Designing a minibinder against bacterial MazG

This site on the bacterial nucleotide pyrophosphohydrolase MazG poses a mixed chemical problem. A helix presents leucines, small residues and glycines that leave the backbone exposed, with charged side chains along its edges and aromatic ones near one end. A binder has to cover the nonpolar surface without burying charges that have no partner.

Target sequence: MQARARAVRAQYAALEQERYGREWTPEEIMLGFLGDVGDLAKLVQGKAGVRPRAGLDDALAHELADCLWSVLTLADCYGVDLAAAFDRTMDDLTAHLEGLGHAWPTD

Starting minibinder, 94 residues: SNNLLFLLSPEAAFAILKAVANFLKRNFDKLANSPFAAELLKNLRSAVDFIEMLGDYLLSSPEVSEEKKKEVRRTVKEAEELVRRFERIVKAAQ

A model of the two together, with the target as the first chain:
């Protein structure tokens, strides 16, 4: 996932450089992510009573993918190997949750 | 068992609202004077919509003190003003 997101980001960066003389900064990318979160929140909450439908499902899937792309792109901005960080985080969470289930002494 | 377990706690929502609002305020000049400002304005509007949603949640929560509700209202108003200022800067640059 990260390598594919990087390839797409590289294409966008080339267009940004050509049209605007530089690429987006991490702060600009972060604002993009915050915007994606806002759009996703609207889709999830359905504030006007909007019910899930095929068109809404496609919009939700698209917005989830945008959020993921933003996270992967930010990881690249800071040199984070996100797959490794995710695996470590899941291992830590699993150990914590197993500790809650198994941490209570039997003696 | 309450379905509220699927919503952010008021404490978490307040922390997120403050963090997002502070990011926008701290980075406003860089973002508004960016050559990408016209494109970024859409993202700013959506981000402030999120702040408003968190604000609505917090203001409707009986667990949130009136003092915190005052801070929530002020924070949301400040974020909305950042959008208006950003719009003016983008328009003036066109």
């Amino acid at each position: 996932m990260q390598a594919r997101a990087r390839a797409v980001r590289a294409q966008y960066a080339a267009l940004e450089q050509e049209r605007y003389g530089r690429e987006w900064t991490p702060e600009e990318i972060m604002l993009g992510f915050l915007g994606d979160v806002g759009d996703l929140a609207k889709l999830v909450q359905g504030k006007a009573g909007v019910r899930p439908r095929a068109g809404l499902d496609d919009a939700l899937a698209h917005e989830l993918a945008d959020c993921l792309w933003s996270v992967l792109t930010l990881a690249d901005c800071y040199g984070v190997d996100l797959a490794a960080a995710f695996d470590r985080t899941m291992d830590d969470l699993t150990a914590h949750l197993e500790g809650l289930g198994h941490a209570w002494p039997t003696d | 068992s309450n379905n509220l377990l699927f919503l952010l706690s008021p404490e978490a929502a307040f922390a997120i609202l403050k963090a997002v609002a502070n990011f926008l305020k701290r980075n406003f000049d860089k973002l508004a004077n960016s050559p990408f400002a016209a494109e970024l304005l859409k993202n700013l509007r959506s981000a402030v919509d999120f702040i408003e949603m968190l604000g609505d949640y917090l203001l409707s929560s009986p667990e949130v003190s009136e003092e915190k509700k005052k801070e929530v209202r002020r924070t949301v108003k400040e974020a909305e003003e950042l959008v208006r200022r950003f719009e003016r800067i983008v328009k003036a640059a066109q």

Every binding outcome and structure here is computed, not measured. Each round mutates the working design, meaning the best binder so far, and mutations always refer to binder residues.

1. V20→A, F36→I and A47→S. Binder V20 and A47 touch target L34, while the binder's loop residue F36 nestles among target E16, Y20, R22, E23 and W24. The variant's predicted affinity is far lower than the working design's. It has no reliable pose to inspect, but losing the ring and weakening the nonpolar cover on L34 could both contribute.

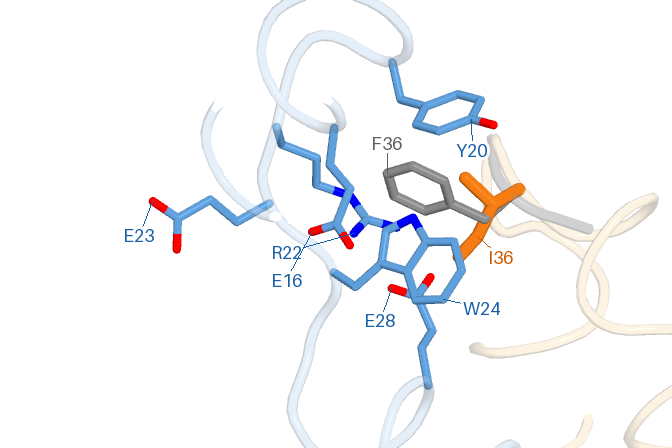
F36→I near target E16, Y20, R22 and W24, with the old side chain gray, the new one orange and target residues blue. In every panel, a dashed line is a polar contact in that particular model; a bond that most other predictions lack is treated as absent in the text.

2. L24→S, L44→R and D49→N. Binder L44 rests on target L31, which binder L24 only grazes, and D49 forms a salt bridge with target K42. Together these are predicted to be very detrimental to binding. The placement becomes uncertain, plausibly because a charge arrives beside a leucine while an ion pair disappears.

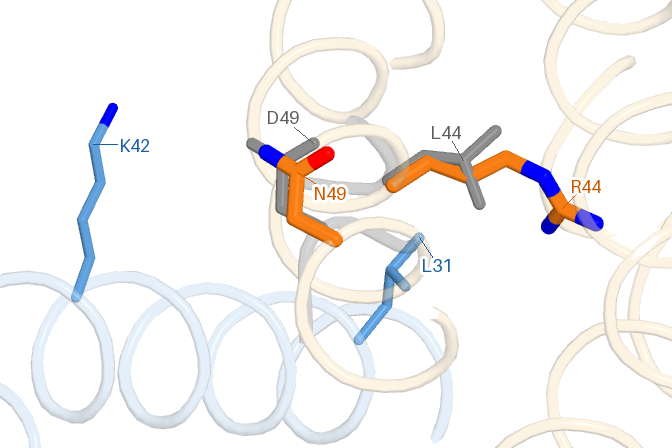
D49→N and L44→R with target L31 and K42.

3. F23→I, L40→N and M53→D. F23 covers target E27, M30 and L34; L40 meets target W24, E28 and L31; M53 reaches target A41, K42 and Q45. The computed verdict is probably a worse binder. No dependable complex emerges, though asparagine and aspartate would likely be costly to bury.

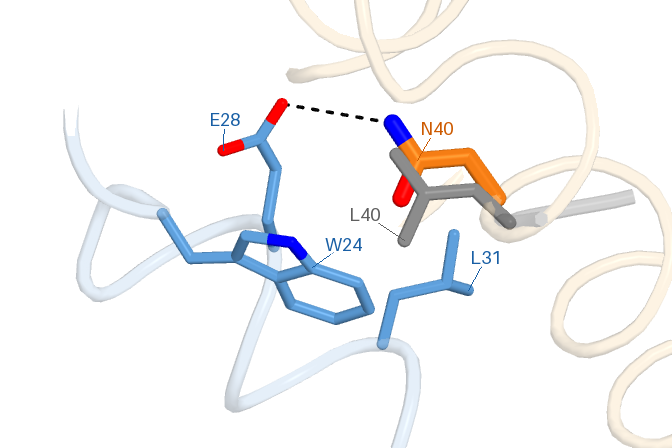
L40→N with target W24, E28 and L31.

4. L31→S, S34→A and F36→I. Binder L31 touches target E28 and L31, S34 hydrogen-bonds to target R22 and E28, and F36 lies by target Y20 and W24. With these present, the binder's hold is expected to loosen greatly. The new contacts are unknown, but alanine lacks serine's hydroxyl, and the other mutations shed nonpolar surface.

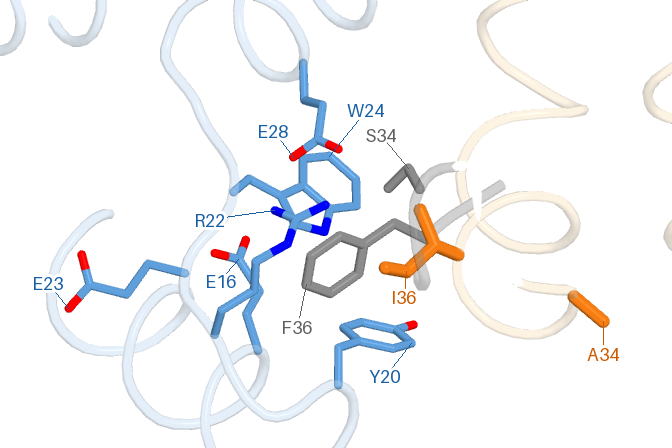
F36→I and S34→A with target Y20, R22, W24 and E28.

5. L40→N, S46→H and F50→I. L40 sits against target W24, E28 and L31, S46 lies over target G35 and hydrogen-bonds to its D39, and F50 covers target V37, G38 and A41. On this prediction, binding would be much weaker. No pose is trustworthy. Histidine may crowd the glycine surface, and L40→N again puts an amide in a largely greasy spot.

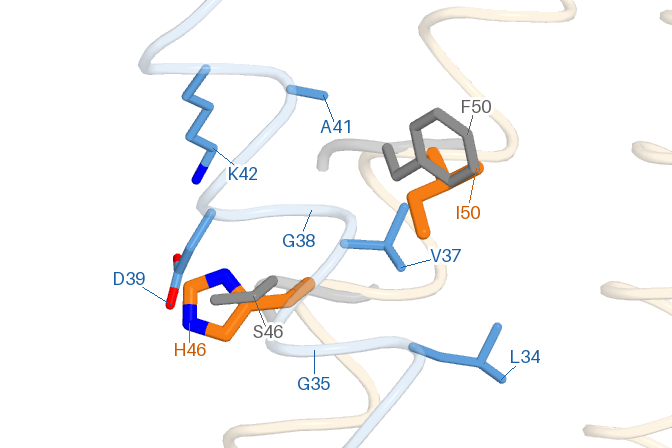
F50→I and S46→H with target G35, V37, G38, D39 and A41.

6. L31→A, N43→H and F50→M. Binder L31 contacts target E28 and L31, N43 lies on target L31 and G32, and F50 spans target V37, G38 and A41. The modelled complex is likely looser than the working design's. Its geometry is unresolved; shrinking two hydrophobic side chains while enlarging one over a glycine may spoil the fit.

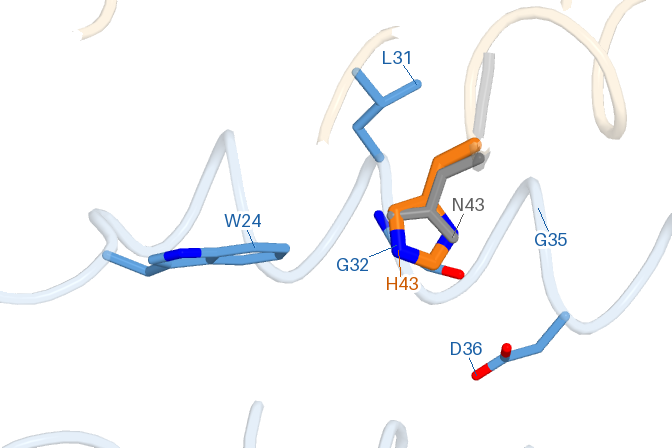
N43→H with target W24, L31, G32, G35 and D36.

7. L31→M, F36→R and M53→F. The old side chains meet the target at E28 and L31, around Y20 and W24, and at A41, K42 and Q45, respectively. Computed affinity appears far lower, with no convincing pose. One suspect is the new arginine, which could repel target R22.

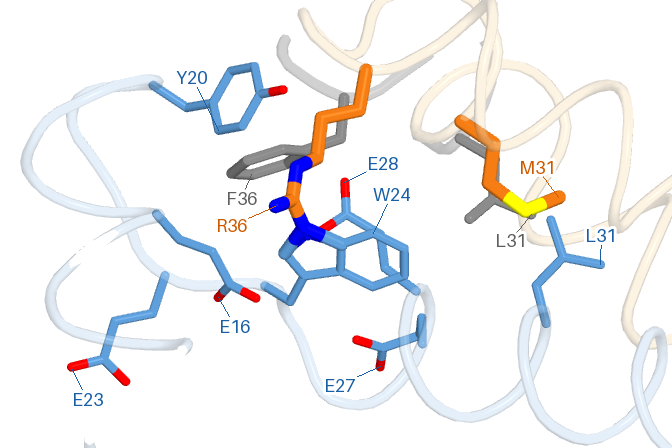
F36→R and L31→M with target Y20, W24, E28 and L31.

8. L24→W, S34→F and P35→F. L24 skims target L31, S34 bonds to target R22 and E28, and P35 leans on the same arginine. This set is predicted to harm binding severely. No arrangement can be trusted, but it removes a hydroxyl and a loop-stiffening proline while adding bulk that may not fit.

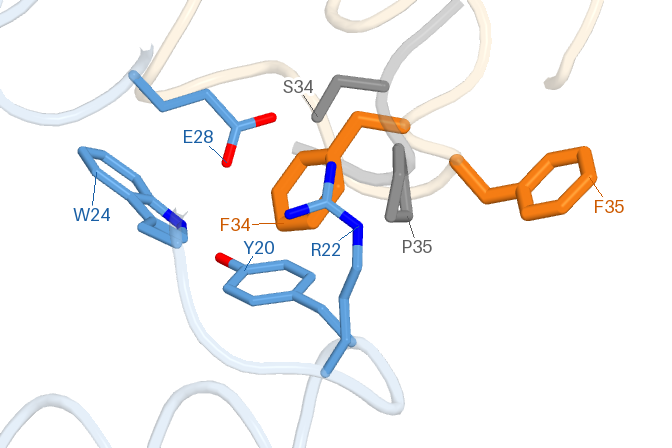
S34→F and P35→F with target Y20, R22, W24 and E28.

9. L31→N, S46→N and A47→W. Binder L31 adjoins target E28 and L31, S46 meets target G35 and D39, and A47 faces target L34. The prediction reads as probably a much worse binder. The pose is in doubt, and tryptophan in an alanine's space may hold the helices apart.

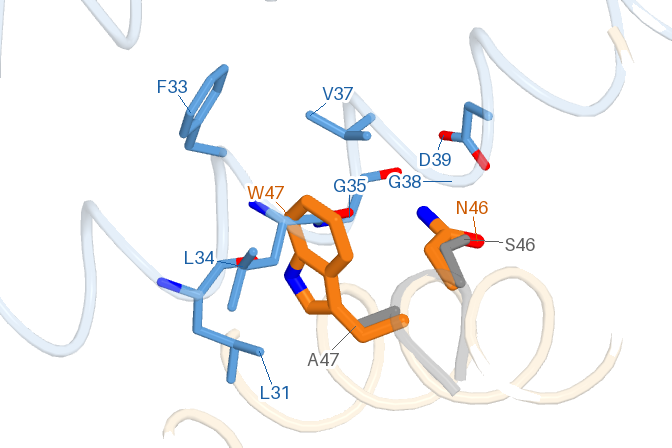
A47→W and S46→N, laid onto the earlier design's pose, with target L31, L34, G35 and D39.

10. L31→Y, F36→Y and L44→F. Both binder leucines touch target L31, and F36 occupies the patch around target Y20 and W24. Given these mutations, the modelled grip loosens. With no secure pose, crowding or poorly satisfied hydroxyls are only guesses at the cause.

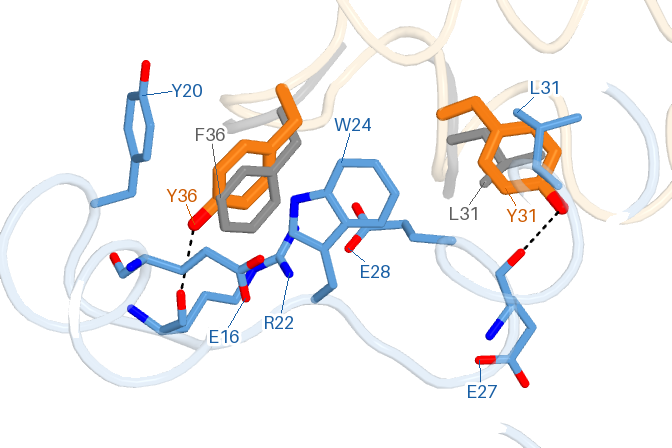
F36→Y and L31→Y with target Y20, W24, E28 and L31.

11. E11→R, L31→F and M53→I. E11 has no lasting target contact, binder L31 touches target E28 and L31, and M53 meets target A41, K42 and Q45. The prediction is stronger binding, and this becomes the working design. F31 keeps the leucine's partners and adds target E27, I53 retains target A41 and Q45, and R11 stays unengaged. The ring's wider reach is a plausible explanation, although no mutation is tested alone.

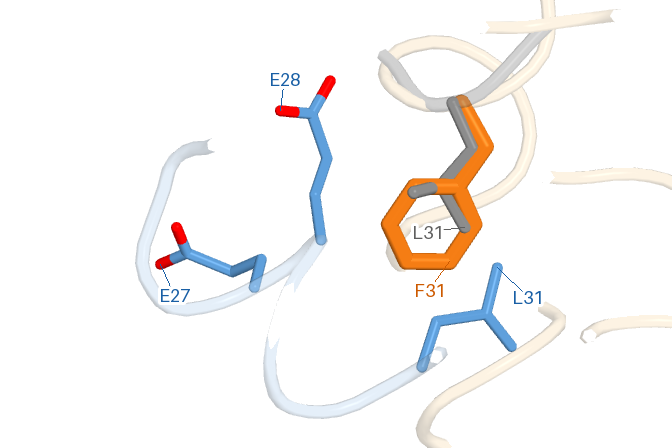
L31→F with target E27, E28 and L31.

12. L4→R, L7→G and R45→K. L4 just brushes target L100, and the others have no stable target partner. The predicted complex is likely tighter, so all three join the working design. None of the new residues contacts the target steadily, but binder F6 now lies against target A41 and V44, and binder N27 regains its starting contact with target E27. The effect seems indirect, perhaps through a rearranged N-terminal loop.

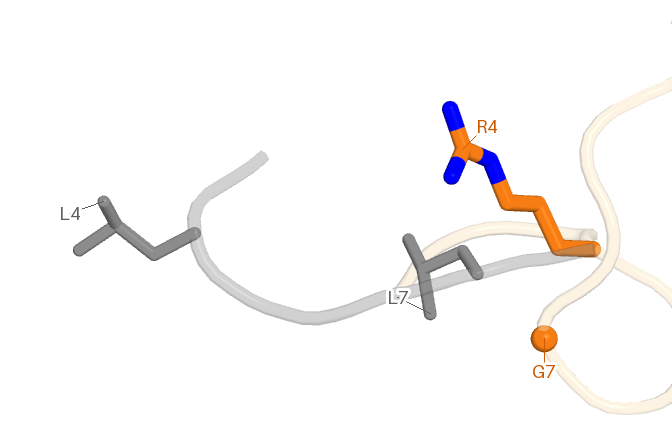
L4→R and L7→G, with the old binder laid onto the new pose and no target residue near enough to draw.

13. F6→I, F23→Y and F36→M. F6 touches target A41 and V44, F23 covers target E27, M30, L31 and L34, and F36 sits among target E16, Y20 and R22 to W24. Predicted affinity falls far below the working design's. I6 disengages, M36 loses target E16, and Y23 loses target L31 while hydrogen-bonding to the target's E27 backbone. Binder N27 also leaves E27. The new bond apparently cannot repay the lost packing.

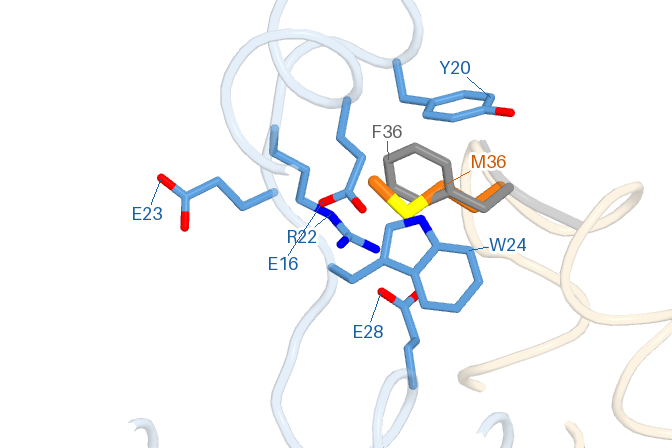
F36→M with target E16, Y20, R22, E23 and W24.

14. F31→W, S34→N and I53→K. F31 lies across target E27, E28 and L31, S34 bonds to target R22 and E28, and I53 meets target A41 and Q45. The combination is predicted to be highly damaging and yields no credible pose. The larger residues may not fit near E28, and lysine could repel target K42.

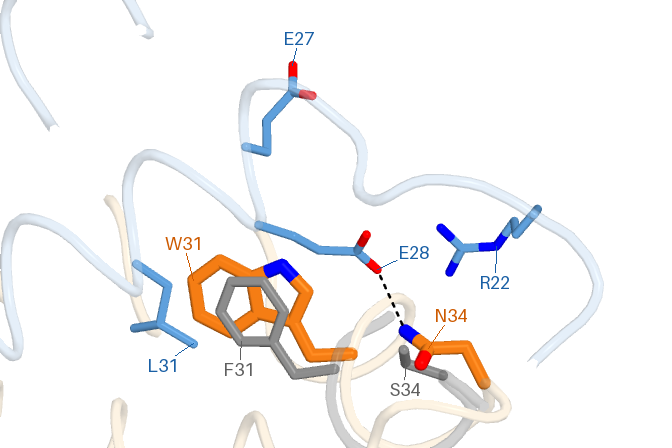
F31→W and S34→N with target R22, E27, E28 and L31.

15. L24→H, P35→V and F36→M. L24 lightly touches target L31 and L34, while P35 and F36 share target Y20 and R22, with F36 also reaching target E16, E23 and W24. The computed call is probably a far poorer binder. H24 settles on target L34 and binder L44 on target L31, but V35 loses R22, and M36 loses E16 and E23. The loop's losses seem to outweigh the gains along the helices.

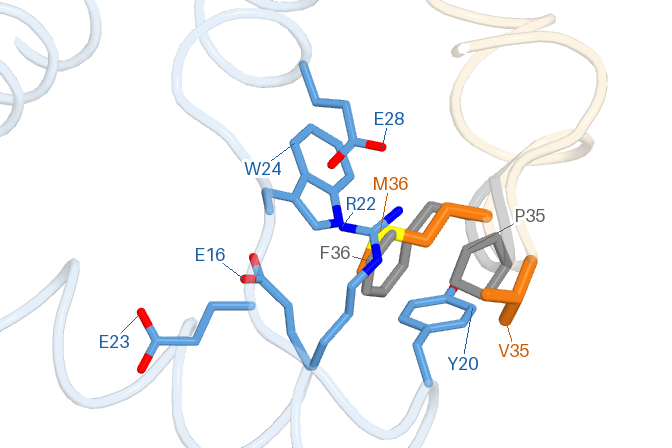
F36→M and P35→V with target E16, Y20, R22, E23 and W24.

16. P35→V, S46→A and A47→Y. P35 rests on target Y20 and R22, S46 meets target G35 and D39, and A47 touches target L34. With these in place, the hold is predicted to slacken sharply. V35 keeps only R22, A46 loses the hydrogen bond to D39, and Y47 reaches target L31 and L34. Binder E39 gains target Y20, but binder V20 leaves target L34, and binder F23 and N27 leave target E27. Tyrosine may be wedging the binder's first helix away.

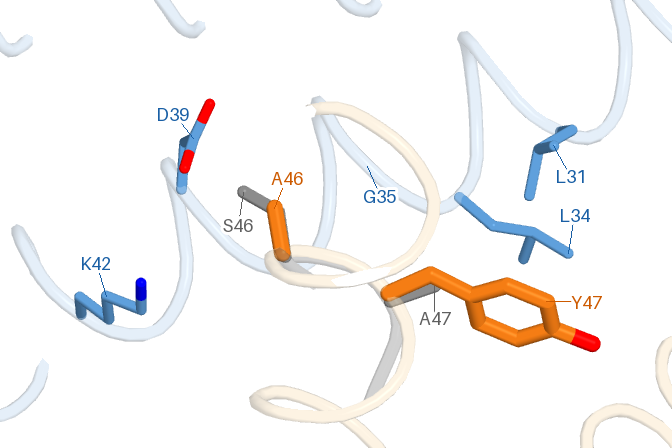
S46→A and A47→Y with target L31, L34, G35 and D39.

17. F36→L, E39→F and S46→K. F36 fills the patch around target Y20 and W24, which binder E39 only skirts, and S46 hydrogen-bonds to target D39. As modelled, binding would be much weaker. K46 forms a salt bridge with D39, and F39 meets W24. However, L36 gives up target E16, R22 and E23 while gaining E28, and binder L40 loses target W24. The ion pair probably fails to offset this disturbed packing.

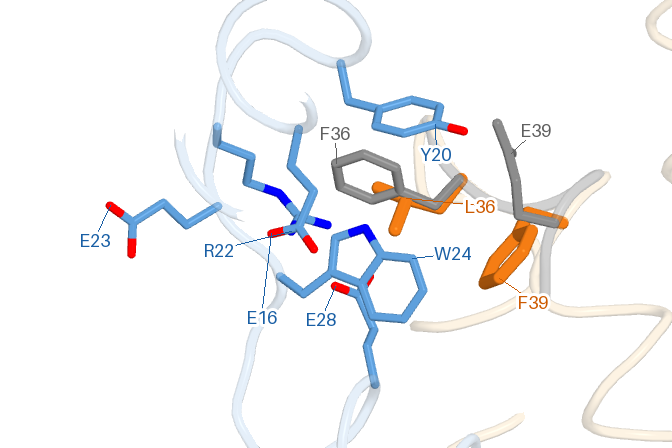
F36→L and E39→F with target E16, Y20, R22, W24 and E28.

18. N27→Y, F31→L and L44→V. N27 touches target E27, F31 spans target E27, E28 and L31, and L44 grazes target L31. The computed complex is likely looser than the working design's. Y27 still meets E27 and V44 contacts target L31, but the restored binder L31 no longer reaches E27. That agrees with round 11 in suggesting a benefit from phenylalanine, without isolating it.

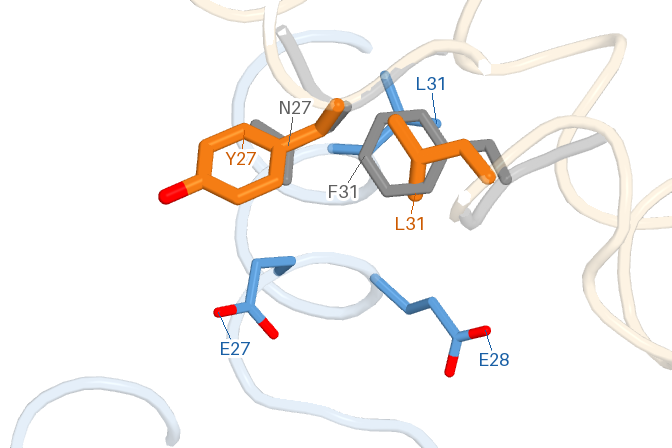
F31→L and N27→Y with target E27, E28 and L31.

The best design comes from round 12 and is predicted to bind far better than the start, with a confidently modelled interface. It carries L4→R, L7→G, E11→R, L31→F, R45→K and M53→I.

Final sequence: SNNRLFGLSPRAAFAILKAVANFLKRNFDKFANSPFAAELLKNLKSAVDFIEILGDYLLSSPEVSEEKKKEVRRTVKEAEELVRRFERIVKAAQ

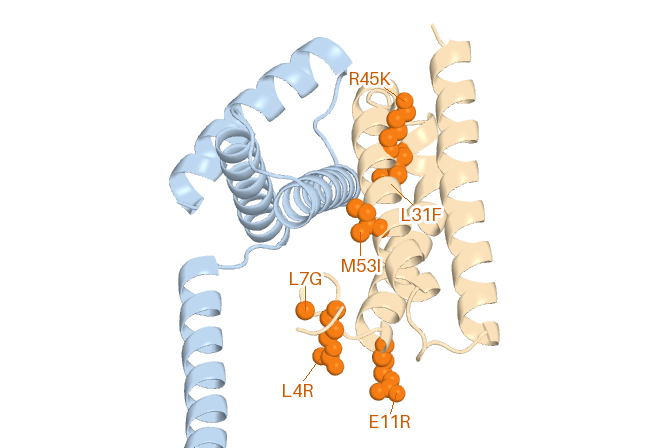
The final complex, with the target pale blue, the binder pale orange and side chains that differ from the start as orange spheres.

Because mutations always come in groups, the preferences of individual positions are inferences. The predictions favor hydrophobic cover over target L31 and L34, supplied by binder V20, F23, F31, L40 and a small A47. In the binder's loop they favor S34 for hydrogen bonds to target R22 and E28, then P35 and an aromatic F36 by target Y20. Every set that replaces F36 fares worse, even with tyrosine.

Farther along, they favor compact binder N43 and S46 over target G32 and G35, with S46 bonding to target D39 and binder D49 pairing with target K42. Nonpolar binder F6 and I53 cover the area around target A41, and F50 covers target V37. The things to avoid appear to be polar or charged replacements in the hydrophobic patches, bulky residues at binder positions 34 and 47, and any new hydrogen bond or salt bridge that comes at the expense of existing packing.